Mutations in a nanobody designed against a TfoX-like protein

The starting design was a 120-residue nanobody (VHH), modeled with its CDR3 lying alongside a strand of the target, a TfoX-like protein.

Starting nanobody: QVQLVESGGGLVQPGGSLRLSCAASGFLFRIDAASWVRQAPGEGFEWVSSILRNGGTDDGDSAKGRFTTSRDDAKNTLYLQMSNLQPEDTGVYYCATLIQKGKVNVRFSWGQGTQVTVSS

Target: MAYDERVAERVRELIAVRPDVVEKRMFGGLGWMLRGNMAVGAMSTGGLLVRVEPEEVEALIREPHVGTFGREGSKPMKGFVVVEPDGLSEAEFADWVDRGCDRALSLPAK

Predicted structure:
Amino acid sequence: MAYDERVAERVRELIAVRPDVVEKRMFGGLGWMLRGNMAVGAMSTGGLLVRVEPEEVEALIREPHVGTFGREGSKPMKGFVVVEPDGLSEAEFADWVDRGCDRALSLPAK
Amino acid sequence: QVQLVESGGGLVQPGGSLRLSCAASGFLFRIDAASWVRQAPGEGFEWVSSILRNGGTDDGDSAKGRFTTSRDDAKNTLYLQMSNLQPEDTGVYYCATLIQKGKVNVRFSWGQGTQVTVSS
């Protein structure tokens, strides 16, 4: 598997109500695109990749279940965080998916 | 840190074959997933295929039936066997790796690429 199936199924259940969502297999996992912009992803490492405001990353990663994503040897990428889904309530997981979707919808369509 | 060097690109005629290699400077078996990604001139990046630590593969639409991805952990090398190449396969081919650091941080590495040119 190039992505975590459990995480993917949880995302599908939440995102099913949104129109025009496209699932796309890609490097590192399975992504959900809204108008051509990635909102969230189920990573092959088991985490949830979430698109966020670039300015929010430093605050969000203060939580122990939230980490960084980026090129090895460089500063972490702005605009994304990785969330460990184990231990999140269903409501907390849904909030992360909604955050990613809202951020993706705030960007110009591709 | 994993450093990646692609090789094996070149000029081929339509219908031809090439085998790309990606030499990794770290232990390849520590990598959860490795992928081939390509970029045509003036285009964005396209995912070609992935291979997991257990040898399982997942292929992009353009690769199905024509390309085979493999790994040799003893040699720390990834391979992409390409067959029946067409002009639209022209581009720079990169190998990319994804490594989890601790419980939550994820890092990727990307090589400098190797050029594949399929002349019509």

Numbering is sequential along each chain and follows no antibody scheme. Binder V106 and F108 formed backbone hydrogen bonds with target T68, G70 and E72, while their side chains rested on a largely hydrophobic surface around target F69. Nearby, a target loop presented F27 to binder S35, W47, A96, L98 and F108. Salt bridges joined binder D58 to target R25 and binder K101 to target E72.

All structures and changes in binding were predicted, and none was measured. Each round mutated the template, meaning the best design so far, and was compared with it.

Round 1. With S35D+Q100L, predicted binding went up. Binder D35 kept the serine's contact with target F27 and added a hydrogen bond to the backbone of target G28, a role suited to a carboxylate. Binder L100 only grazed target T45, against which the glutamine had rested. Elsewhere, binder S50 gained a hydrogen bond to target R25, and binder L52 and W110 met target A2 and F27, respectively. The new backbone bond was a plausible contributor, although the mutations were not separated. This variant became the template.

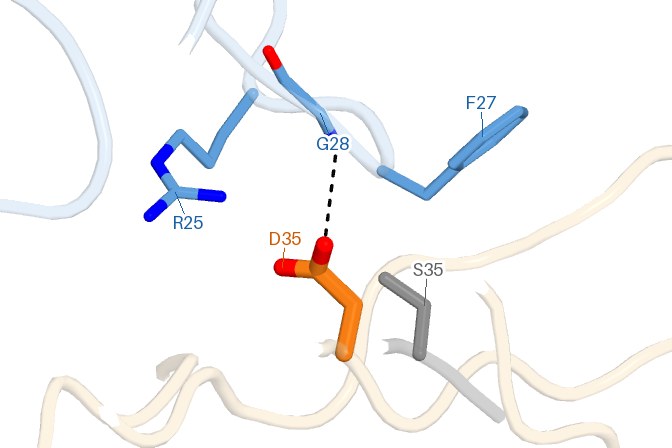
Binder S35D beside target R25, F27 and G28, with the old side chain gray, the new one orange and target residues blue. In every panel, a dashed line is a polar contact in that particular model; only those that persist from model to model count as bonds in the text.

Round 2. The D35S+L98P variant performed far worse than the template in the prediction, and could not be placed reliably on the target. In the template, D35 had bonded to target G28, and L98 had lain against target F27, G28, M43 and T45. Serine is shorter than aspartate, while proline lacks leucine's reach and constrains the backbone, so either mutation could have disturbed the fit.

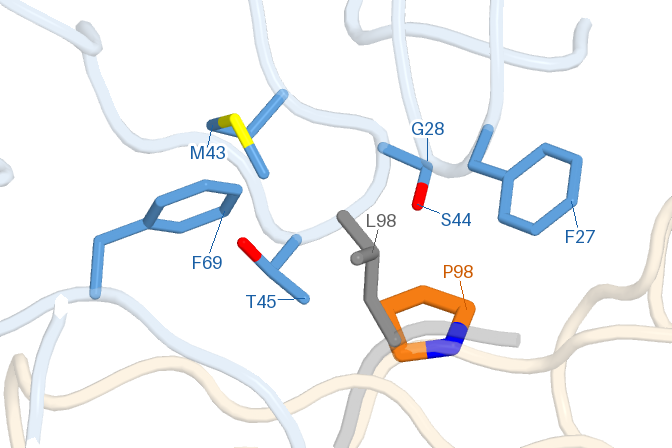
Binder L98P near target F27, G28, M43 and T45.

Round 3. Modeled binding with V104N+F108D worsened sharply, and no dependable arrangement of the complex emerged. Binder V104 had touched target H65, V66 and G67, and binder F108 had nestled among target F27, F69, G70, R71 and M77. Placing a charge in that aromatic and methionine-lined site was probably costly, though the asparagine may also have contributed.

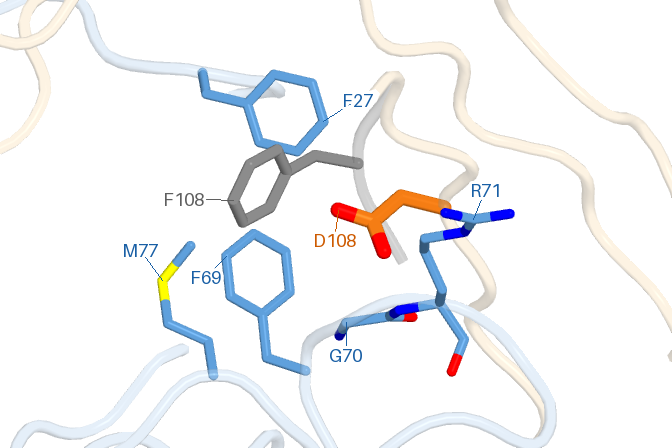
Binder F108D among target F27, F69, R71 and M77.

Round 4. With D58E, the nanobody was expected to bind more tightly. The glutamate preserved the salt bridge to target R25 and also reached target M1. Its extra methylene may have let the charges pair more comfortably; the M1 contact was a less certain explanation, since it was not present in every model. D58E was carried forward.

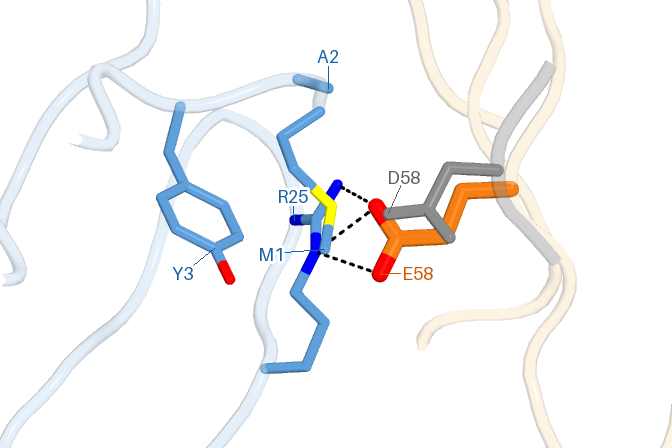
Binder D58E with target M1, A2, Y3 and R25.

Round 5. When V106E+R107K was modeled, the complex was greatly destabilized, leaving the nanobody's position uncertain. Binder V106 had sat against target M43, F69 and V82 while pairing with the target backbone, and binder R107 had hydrogen-bonded to target T68. Glutamate seemed poorly suited to the valine's nonpolar surroundings. Lysine kept arginine's charge but not its guanidinium group, so it could not be cleared of a share in the loss.

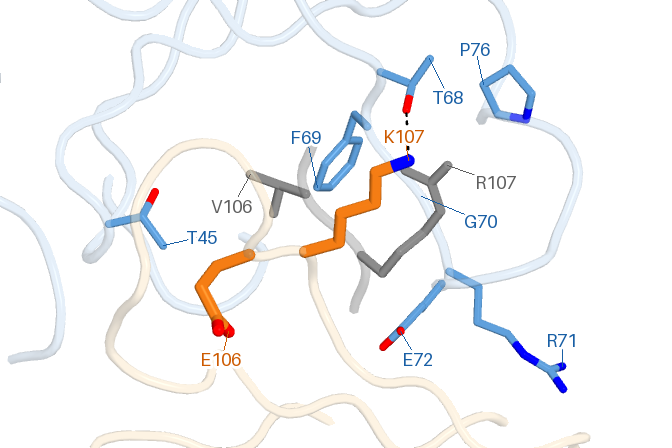
Binder V106E+R107K alongside target T45, T68, F69, G70 and E72.

Round 6. The A33V+L100K variant was predicted to be a better binder than the template. Binder V33 retained the alanine's contact with target A2 and extended to target S44. Where binder L100 had scarcely reached target T45, the lysine lay against it and formed a salt bridge with target E84. Closer packing, charge pairing or both may have helped, and both mutations entered the template.

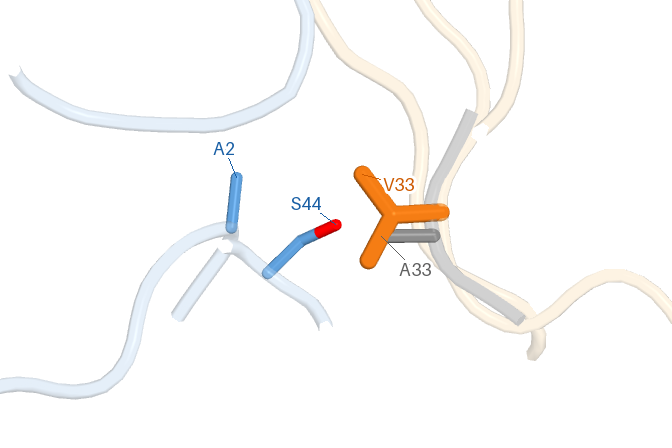
Binder A33V next to target A2 and S44.

Round 7. With L98E+N105D, computed binding went down. Binder E98 still touched target G28, but traded the leucine's contacts with target M43 and T45 for a hydrogen bond to target S44. Binder V37 also lost touch with target F27. Because binder D105 kept the asparagine's hydrogen bonds to target T68, position 98 was the likelier cause.

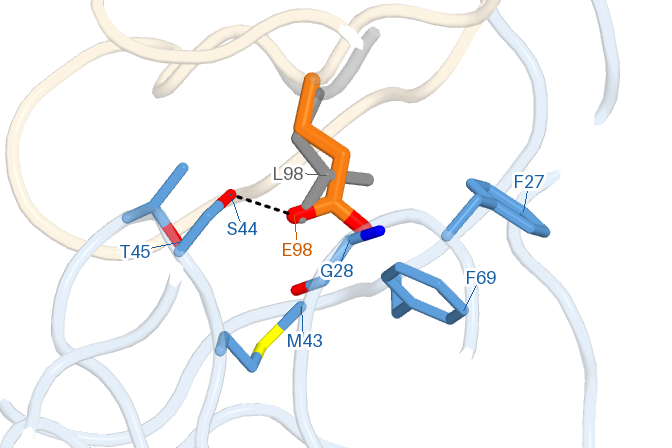
Binder L98E near target G28, M43, S44 and T45.

Round 8. In the model, the F29I+F108L variant performed worse than the template. Neither residue at binder position 29 made lasting contact with the target. Binder L108 kept the backbone pairing and the contact with target F27, but its side chain no longer lay against target F69, G70, R71 or M77. The salt bridge from binder K100 to target E84 also disappeared. Leucine, though hydrophobic, apparently could not fill the space occupied by the ring.

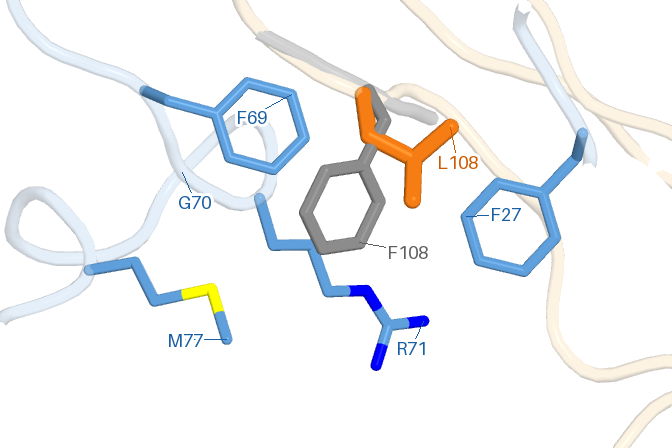
Binder F108L with target F27, F69, G70, R71 and M77.

Round 9. Predicted binding with L98E+K101T worsened. Binder E98 touched target F27 and G28 but gave up target M43 and T45, while the short, neutral T101 lost the lysine's salt bridge to target E72. Binder R107 also shed contacts with target G70 and the T68 backbone. The costs of lost packing and lost charge pairing could not be told apart.

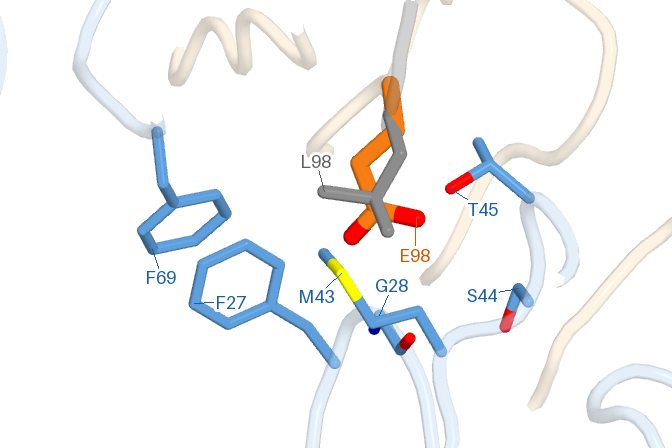
Binder L98E beside target F27, G28, M43 and T45.

Round 10. With L98E+V104R, the nanobody was expected to bind less tightly. Of the leucine's partners, binder E98 retained only target G28. Binder R104 stayed against target H65 and V66, exchanged G67 for P64, and hydrogen-bonded to the target backbone at E63, P64 and V66. These added bonds did not rescue the variant, and the arginine's own effect remained unknown.

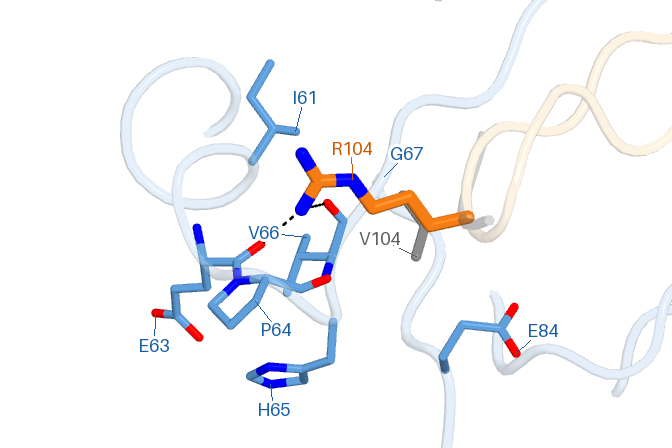
Binder V104R along target E63, P64, H65, V66 and G67.

Round 11. Modeling D35S+F108L gave a severely destabilized complex. The nanobody adopted a different pose, in which its S35 contacted target V17 instead of F27 and G28, and its L108 had no consistent partner. Binder W47, S50 and L98 lost their contacts with target M26, R25 and M43, respectively. Altering both of these neighbors of target F27 may have left too little to hold the original orientation.

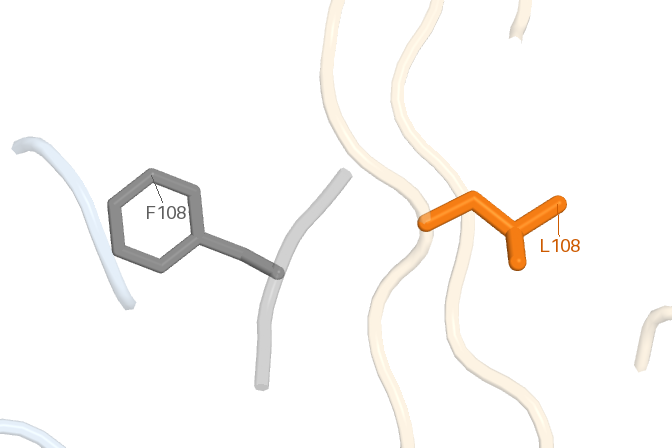
Binder F108L, with the old binder laid onto the new pose and no target residue close enough to be drawn.

Round 12. The R30S+L98E variant was computed to be a worse binder than the template. Binder position 30 had no stable contact with the target before or after. Binder E98 formed hydrogen bonds with target S44, including its backbone, but again lost target M43 and T45, suggesting that polar bonds were a poor exchange for the leucine's fit.

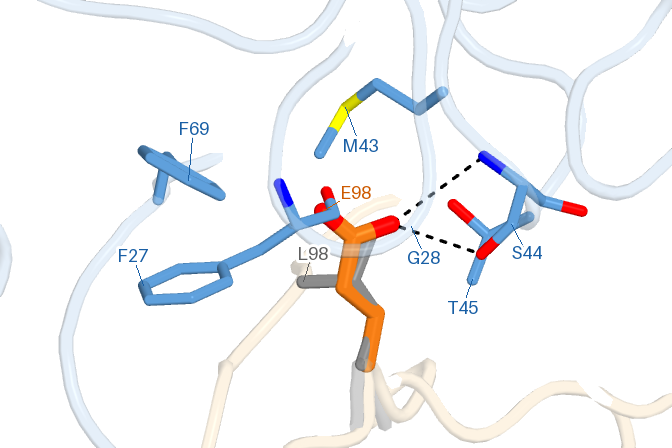
Binder L98E with target S44 and neighboring G28, M43 and T45.

Round 13. With D35S alone, predicted binding fell steeply. The serine still touched target F27, but the hydrogen bond to the target G28 backbone was gone. Binder S50 lost its bond to target R25, and binder V33 parted from target A2, which binder E58 now contacted. This reversion isolated the importance of the aspartate, which probably held the target loop in place through its backbone.

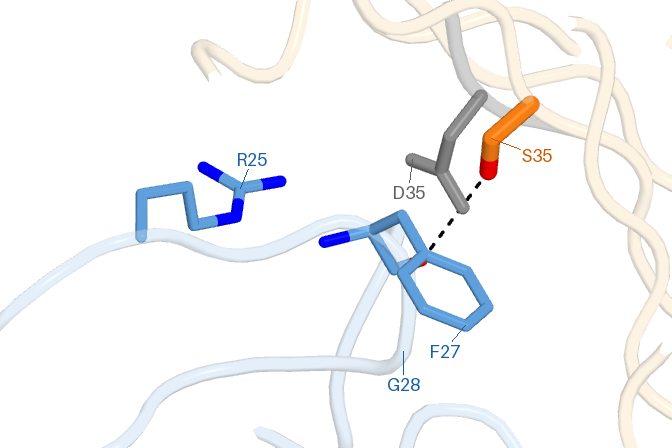
Binder D35S beside target R25, F27 and G28.

Round 14. The L98E variant was predicted to perform worse than the template. The glutamate kept target G28 and bonded to target S44, at the expense of contacts with target M43 and T45. L98E was thus sufficient for a loss, plausibly because a carboxylate is costly to desolvate and replaced nonpolar packing poorly. Its partner mutations in rounds 7, 9, 10 and 12 were therefore not necessarily harmful.

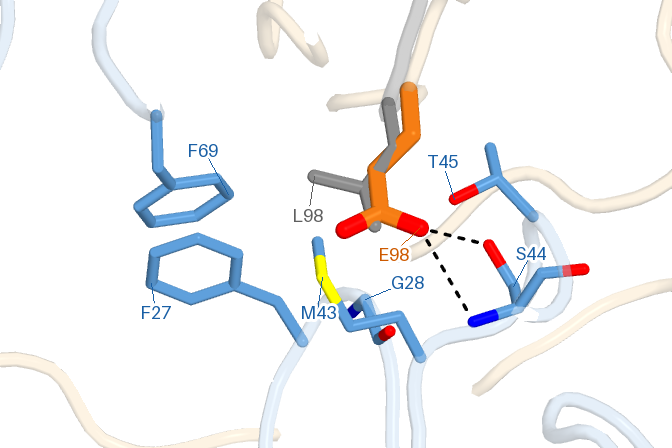
Binder L98E amid target G28, M43, S44 and T45.

Round 15. Computed binding with D35P+F108G worsened greatly. Binder P35 remained against target F27 but made no bond to target G28. Binder G108 preserved the backbone hydrogen bonds to target G70 and E72, while every contact of the ring vanished. Strand pairing apparently could not make up for the combined loss of the carboxylate and the ring.

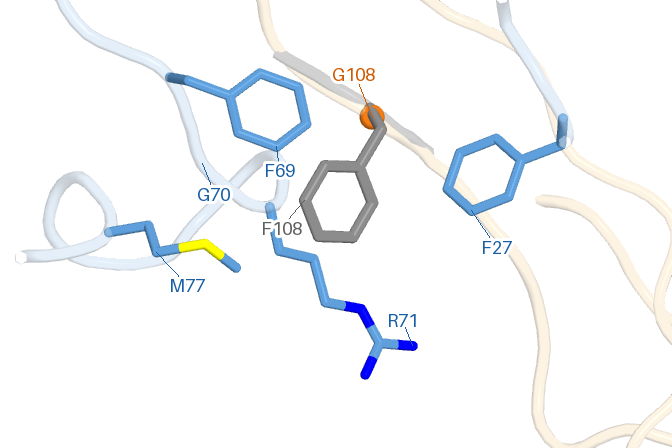
Binder F108G near target F27, F69, G70, R71 and M77.

Round 16. With V104I, the nanobody was expected to bind about as tightly as before. Like valine, isoleucine rested on target H65, V66 and G67, and its extra carbon found no new partner. The template was left unchanged.

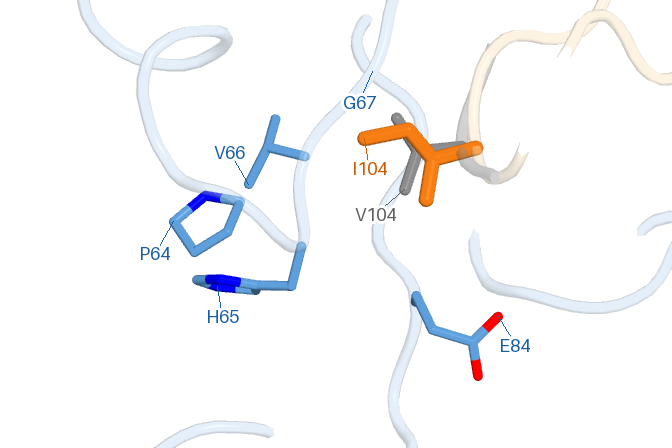
Binder V104I against target H65, V66 and G67.

The best design overall was the template from round 6, which carried A33V+S35D+D58E+Q100K relative to the start. It was predicted to bind far better than the starting nanobody, and its interface was modeled with confidence.

Final nanobody: QVQLVESGGGLVQPGGSLRLSCAASGFLFRIDVADWVRQAPGEGFEWVSSILRNGGTEDGDSAKGRFTTSRDDAKNTLYLQMSNLQPEDTGVYYCATLIKKGKVNVRFSWGQGTQVTVSS

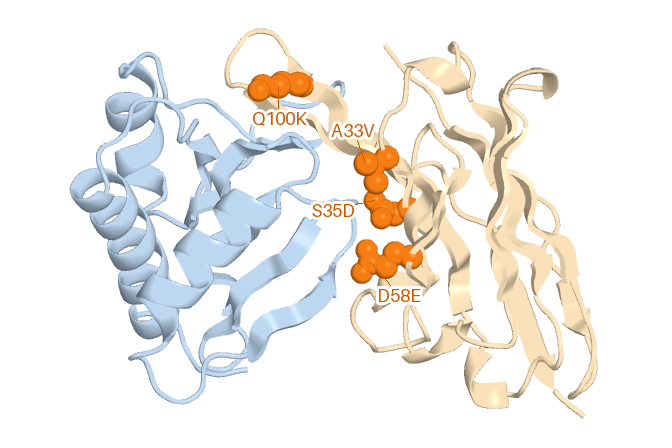
The whole final complex, with the target pale blue, the binder pale orange and the side chains that differ from the start as orange spheres.

The predictions favored a binder that gripped both the target's F27–G28 loop and its strand around F69. At the loop, they called for aspartate at binder position 35 to bond with the backbone, and leucine at 98 to cover target G28, M43 and T45. Along the strand, they favored backbone pairing supported by a compact hydrophobic side chain at binder 106 and an aromatic ring at 108, although these positions were only mutated together with others.

Around this core, glutamate was preferred to aspartate at binder 58, opposite target R25. Binder V33 and K100 were favored as a pair, the lysine meeting target E84, and binder 104 accepted valine or isoleucine. The predictions most clearly disfavored serine at binder 35 and glutamate at 98, even when the latter gained hydrogen bonds. On the weaker evidence of combined mutations, they also argued against proline at 35 or 98, an acidic residue at 106, a smaller side chain at 108, and removing the salt bridge from binder K101 to target E72.